# Fitting a minibinder to a Flavobacteriaceae receiver domain

A phenylalanine juts from a helix of the target, a response regulator receiver domain-containing protein from Flavobacteriaceae. Around it lie further hydrophobic side chains, bordered by serines and lysines. The binder facing this site is a helical protein of 81 residues. Every structure and binding outcome here comes from computation, not experiment.

Target sequence: MLKSICIVDDSSIFLFTAEKMISFLNLAEEVITFKNGEEALTYFKNLKNNEQQFPDLTLLDINMPKMNGWEFLEALKELSIKALNIYIVSSSVDPTDIEKSNMYDVLNGYLYKPLSPEILREVIENCN

Starting binder: SKIEKEKRRALKKAIELLKEAAEEQNNEDIYKLMEFAKKQDAQDEEFLLDLTVLLAKVEELPREELNKEIREFIKKYKARQ

Predicted complex (target, then binder):
Amino acid sequence: MLKSICIVDDSSIFLFTAEKMISFLNLAEEVITFKNGEEALTYFKNLKNNEQQFPDLTLLDINMPKMNGWEFLEALKELSIKALNIYIVSSSVDPTDIEKSNMYDVLNGYLYKPLSPEILREVIENCN
Amino acid sequence: SKIEKEKRRALKKAIELLKEAAEEQNNEDIYKLMEFAKKQDAQDEEFLLDLTVLLAKVEELPREELNKEIREFIKKYKARQ
Repeated sequence: MLKSICIVDDSSIFLFTAEKMISFLNLAEEVITFKNGEEALTYFKNLKNNEQQFPDLTLLDINMPKMNGWEFLEALKELSIKALNIYIVSSSVDPTDIEKSNMYDVLNGYLYKPLSPEILREVIENCN
Repeated sequence: SKIEKEKRRALKKAIELLKEAAEEQNNEDIYKLMEFAKKQDAQDEEFLLDLTVLLAKVEELPREELNKEIREFIKKYKARQ
């Protein structure tokens, strides 16, 4: 069981279903959600500035308003925020998105929507 | 008991919404189901998890495949009556 999972996605259905799966399966103590990268980035900046623990796992959408997933990852890189477990979670099977994800050392992987309970459990167990 | 009647009523409502979504083939009924599910207590964990998994597929599956999965869900839980 992880202490905290952060989910960044502009889909209300995805946020609701992911949070409910985590709760039903007892996979984390806390789930924190944001509907865009800008609000998520503000949260991560605040954690860094206060020397607080980052989420144990972050599930990150690519296509979001205000700040997309790639822009969020660039901002983390520029802020030297490291030692995170971040997975992209996307409907996109476009090889260019997959190739682009390989350019970010902070990413632990690329997952396809919809998330199943089995995949979610596997990802969480790999977070140690 | 009052709690058991509420659970049966909730199950019947969820099945009704799913049948409407499958027949009308529109997203509004699926969003209604999402709002309904947000209000439910986790009294039948298997049902709620299965429903949650099905809802996760709403934005991802072609409508025909989604409708097939909705019909299988309904068949499963009607057989338990």

Each design makes one replacement in the parent, the best binder so far, and is compared with it. Replacements always refer to the binder.

## Helix 3 and the loop that follows it

The binder's loop residue Glu60 hydrogen-bonds to the target's Ser91 and rests against Lys113 and Pro114. Is E60S expected to keep, gain or lose binding?

Result: Likely to keep it, and the parent stays. Of those partners, serine retains only Pro114, while the binder's Thr52 picks up the target's Lys20. The hydrogen bond appears dispensable.

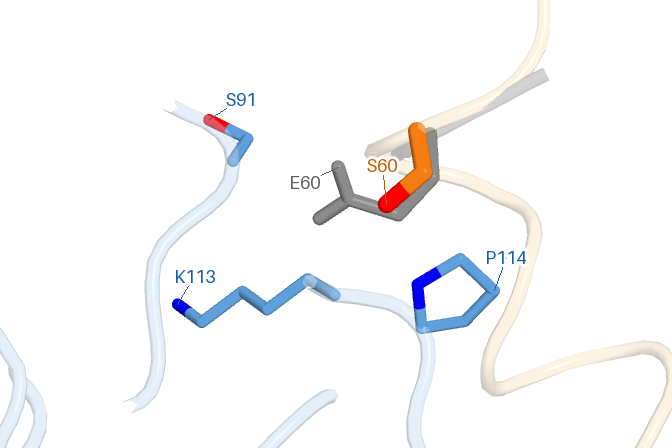
E60S beside the target's Ser91, Lys113 and Pro114, with the old side chain gray, the new one orange and target residues blue. These views use one predicted model apiece and draw its polar contacts as dashes; the text follows the consensus of the predictions, so the two can differ.

On the binder's helix 3, Ala56 sits against the target's Thr17. How does A56V affect the predicted favourability of binding?

Result: It drops sharply. The complex cannot be modelled reliably, so there are no new contacts to trust. The helices probably approach too closely here to admit a branched side chain.

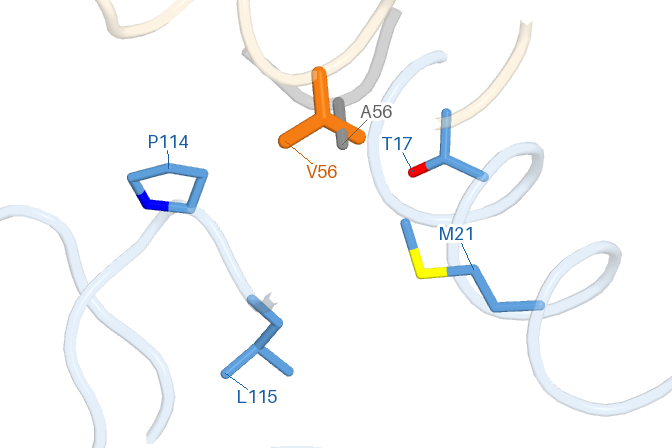
A56V with the target's Thr17, Met21, Pro114 and Leu115.

Leu49, on the same helix, touches the target's Phe24. Does L49F make a better predicted binder?

Result: Yes, and this design becomes the parent. The ring keeps Phe24 and also reaches the target's Leu25 and Pro117, presumably covering more of the hydrophobic patch than leucine can.

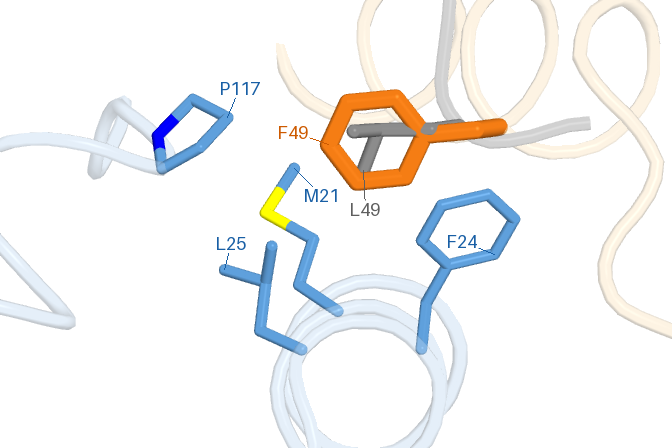
L49F with the target's Met21, Phe24, Leu25 and Pro117.

In this parent, Val53 lies against the target's Met21 and Pro117. What is V53A expected to do to binding?

Result: Likely to weaken it. Alanine loses Pro117 and only grazes Met21, which suggests that valine's methyl groups fill useful space.

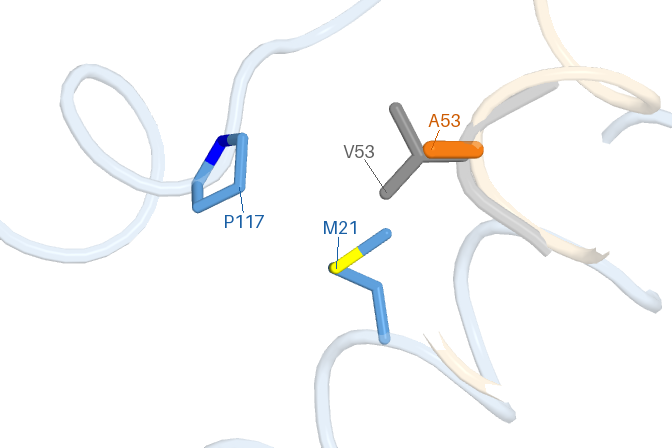
V53A with the target's Met21 and Pro117.

Back in the loop, Glu60 still meets the target's Ser91, Lys113 and Pro114. How does computed binding respond to E60D?

Result: It is essentially unaffected, so Glu60 stays. Aspartate keeps all these partners and the Ser91 hydrogen bond, so a shorter acid evidently reaches far enough.

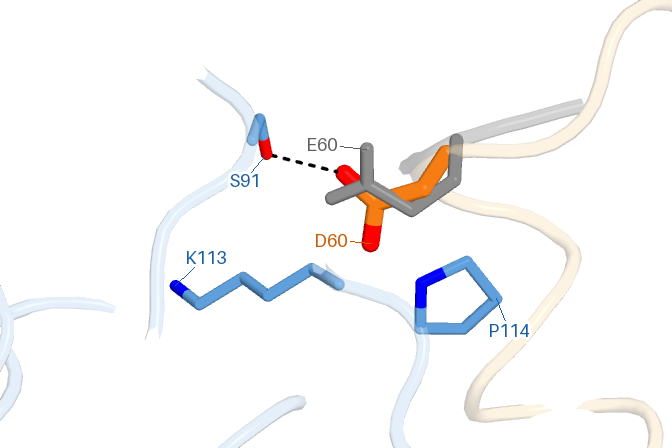
E60D with the target's Ser91, Lys113 and Pro114.

Does V53S, again replacing the valine against the target's Met21 and Pro117, improve the binder in the model?

Result: No, it makes it worse. Like alanine, serine merely brushes Met21 and misses Pro117. Lost hydrophobic bulk would account for both outcomes.

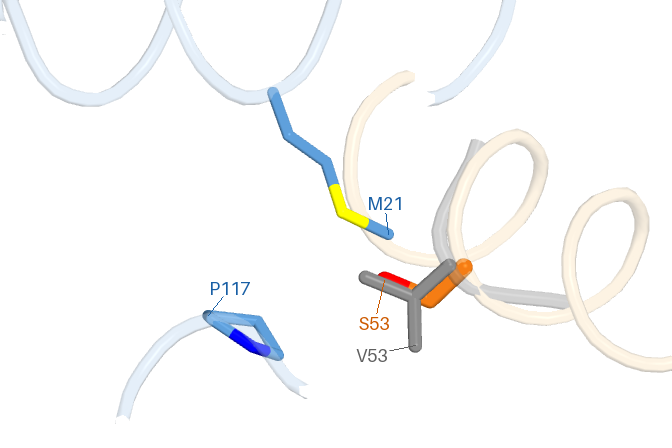
V53S with the target's Met21 and Pro117.

Glu45, early in the binder's helix 3, makes only glancing contact with the target's Phe24. Should we expect E45D to keep, gain or lose binding?

Result: Likely to keep it, leaving the parent unchanged. Aspartate's contact is just as faint, so side-chain length seems to matter little at this edge.

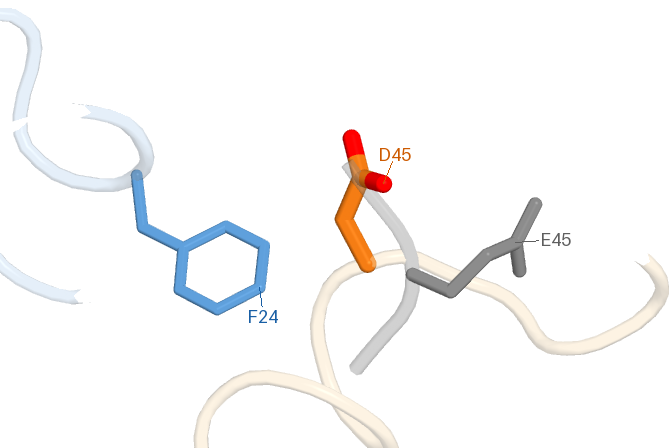
E45D with the target's Phe24.

The binder's Thr52 lies against the target's Thr17 and Met21. How is the predicted favourability of binding affected by T52I?

Result: It goes up, and the parent now carries L49F+T52I. Isoleucine holds both partners and adds the target's Phe16 and Lys20. Trading a hydroxyl for more hydrocarbon probably suits this largely nonpolar surface, which includes the lysine's carbon chain.

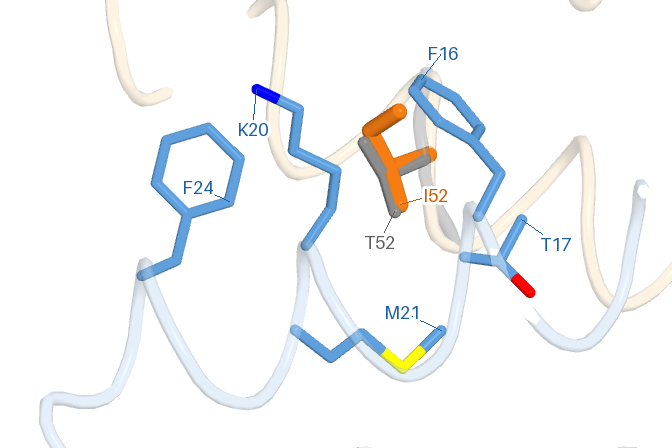
T52I with the target's Phe16, Thr17, Lys20, Met21 and Phe24.

E60Q puts an amide in place of the acid that contacts the target's Ser91, Lys113 and Pro114. Is this a better binder by prediction?

Result: No, a worse one. Glutamine keeps Lys113 and Pro114 but drops the hydrogen bond. The binder's Ile52 and Val53 also lose the target's Met21, and its Ile30 loses the target's Ile13. Serine gives up both charge and hydrogen bond without penalty in an earlier parent, so these wider losses are the likelier cause.

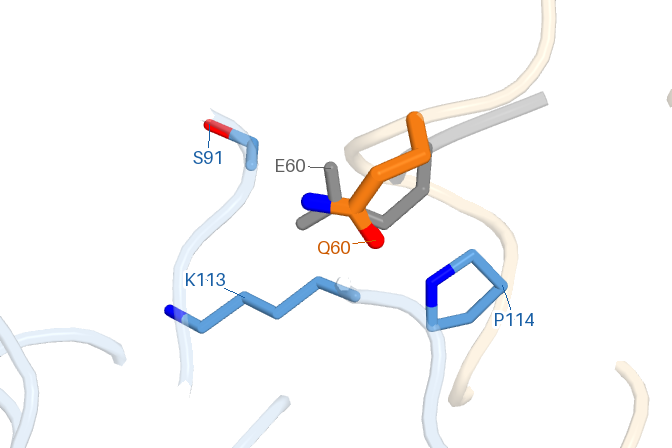
E60Q with the target's Ser91, Lys113 and Pro114.

## Around the target's Phe16

Ala37, on the binder's helix 2, touches the target's Phe16. Is A37V expected to keep, gain or lose binding?

Result: Likely to keep it, and alanine stays. Valine still meets Phe16, while the binder's Ile52 trades Phe16 for the target's Phe24. A little extra bulk seems to be absorbed without benefit.

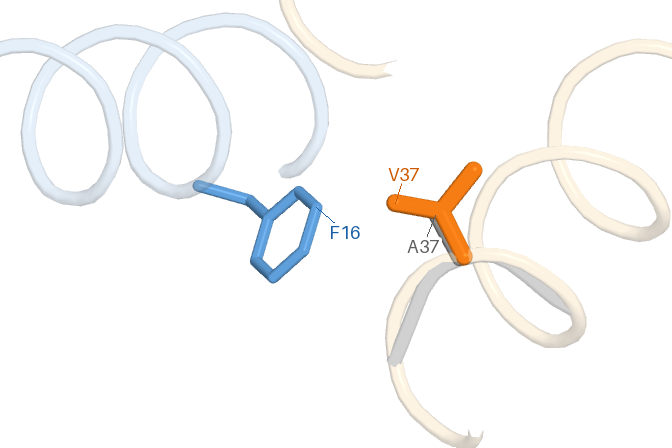
A37V with the target's Phe16.

How does A37L, a larger replacement for that alanine beside the target's Phe16, affect computed binding?

Result: It weakens. Leucine maintains the contact, but the binder's Ile30, Val53 and Leu55 lose the target's Ile13, Met21 and Phe16, respectively. Although the binder's Val58 gains Ile13, leucine may be large enough to unsettle its neighbours where valine is tolerated.

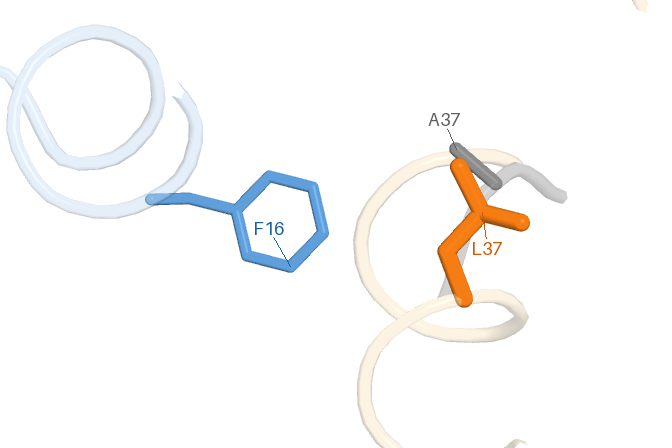
A37L with the target's Phe16.

Leu55, on the binder's helix 3, nestles among the target's Ile13, Phe16 and Thr17. Does L55Y make a better predicted binder?

Result: No, a worse one. Tyrosine keeps the same partners, but the surroundings shift. The binder's Ala10 gains the target's Lys20, and its Lys13 and Ala14 gain Phe16. Its Ile30 and Met34 lose the target's Ile13, and Met34 also loses Ser12. The bulky, polar-tipped ring may fit this spot less well than leucine.

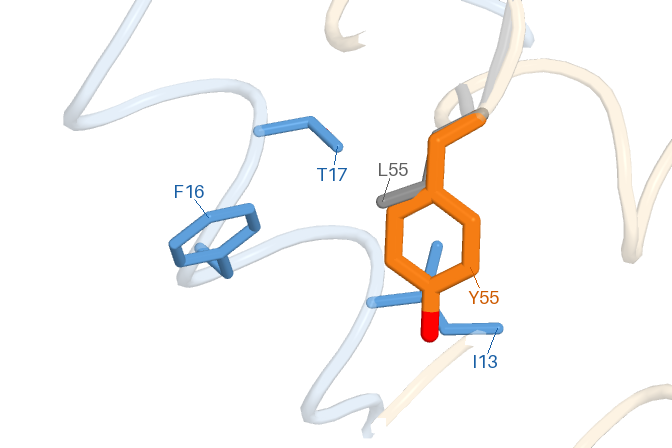
L55Y with the target's Ile13, Phe16 and Thr17.

## The loop before helix 3, and helix 1

The binder's loop residue Asp44 has no consistent contact with the target. What is D44F expected to do to binding?

Result: Likely to strengthen it, making L49F+T52I+D44F the parent. Phenylalanine has no consistent target contact either. On helix 1, however, the binder's Lys13 and Ala14 gain the target's Phe16, and its Leu17 gains the target's Ile13. The binder's Ile30 and Met34 let go of Ile13, and Met34 of Ser12. The effect may act through the binder's own fold, but L55Y shows a similar shift and fares worse, so the contacts do not explain the gain.

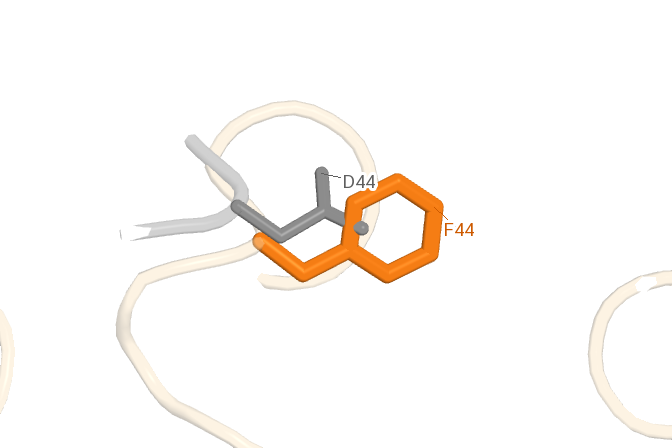
D44F, with no target residue near enough to be drawn.

The binder's Ala14 now rests on the target's Phe16. How is the predicted favourability of binding affected by A14L?

Result: It goes down. Leucine touches Phe16 and gains no other partner. Crowding is plausible, though the contacts alone do not show it.

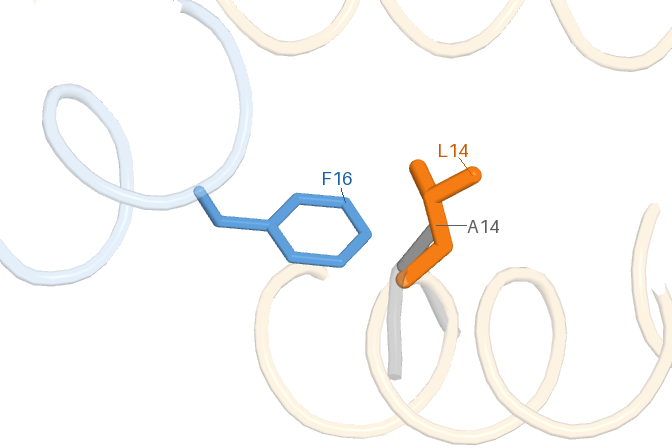
A14L with the target's Phe16.

A turn earlier, the binder's Ala10 just skims the target's Phe16 and Lys20. Does A10I improve the binder in the model?

Result: No, it is about the same, and the parent stands. Isoleucine settles against Lys20, which also forms a salt bridge with the binder's Glu6. The binder's Ile52 trades the target's Phe24 for Phe16, and its Ala14 loses Phe16. Gains and losses may cancel.

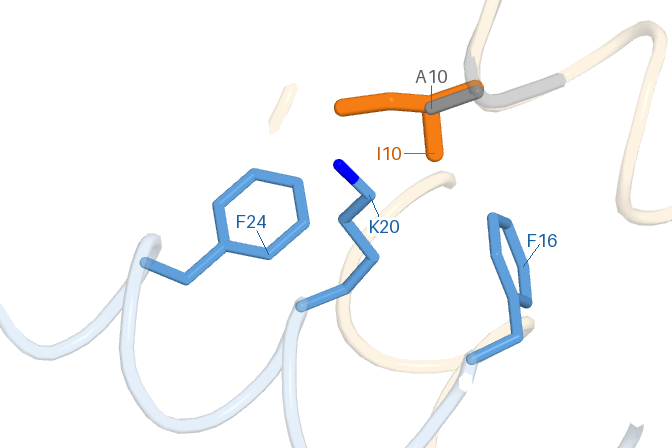
A10I with the target's Phe16, Lys20 and Phe24.

A10E puts an acid at that same lightly engaged position near the target's Phe16 and Lys20. Is it expected to keep, gain or lose binding?

Result: Likely to lose binding. Glutamate lies against Lys20 and forms a salt bridge with it, but the binder's Phe49 loses the target's Leu25. The ion pair may not repay that loss and the cost of stripping water from the charges.

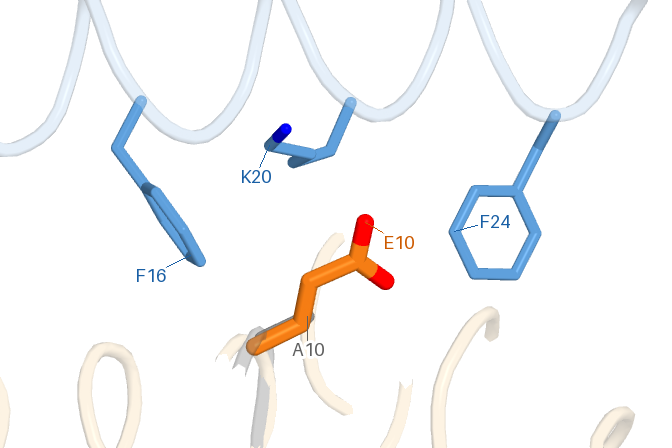
A10E with the target's Phe16, Lys20 and Phe24.

## Beside the target's Ser11

The binder's loop residue Glu59 hydrogen-bonds to the target's Ser11 and touches Ile13. How does computed binding respond to the charge reversal E59R?

Result: It is essentially unaffected, so Glu59 stays. Arginine loses the hydrogen bond but keeps Ile13, suggesting that neither the bond nor the negative charge is essential.

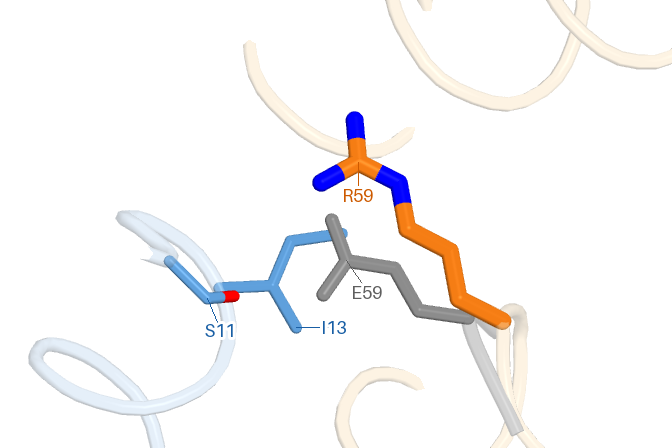
E59R with the target's Ser11 and Ile13.

## What this target wants from a binder

The best design overall carries D44F+L49F+T52I. It is predicted to bind far better than the starting binder, and its interface is modelled with confidence.

Final binder: SKIEKEKRRALKKAIELLKEAAEEQNNEDIYKLMEFAKKQDAQFEEFLFDLIVLLAKVEELPREELNKEIREFIKKYKARQ

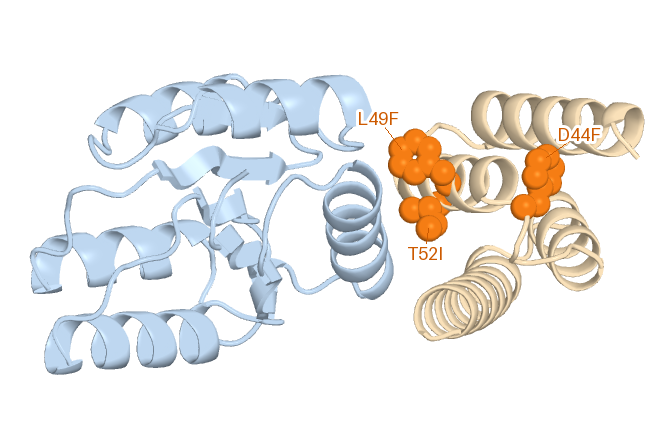
The final complex, with the target pale blue, the binder pale orange and the side chains that differ from the start as orange spheres.

The predictions favor a hydrophobic face on the binder's helix 3. An aromatic ring at 49 covers the target's Met21, Phe24, Leu25 and Pro117. Isoleucine at 52 spans the target's Thr17, Lys20, Met21 and Phe24, and valine at 53 bridges Met21 and Pro117. Leucine at 55 joins helix 1 around the target's Ile13 and Phe16. Away from direct contact, phenylalanine is preferred to aspartate at binder position 44, for reasons that remain uncertain.

The predictions also favor keeping alanine at binder positions 14 and, above all, 56. They count against shrinking Val53, enlarging Leu55 to tyrosine or placing leucine at 37.

The polar rim is more forgiving: binder position 45 accepts aspartate, 59 arginine, and 60 serine or aspartate. Glutamine at 60 and glutamate at 10 are best avoided. On this site, the computed gains at the contact surface come from well-fitted hydrophobic side chains, while added salt bridges bring no net improvement.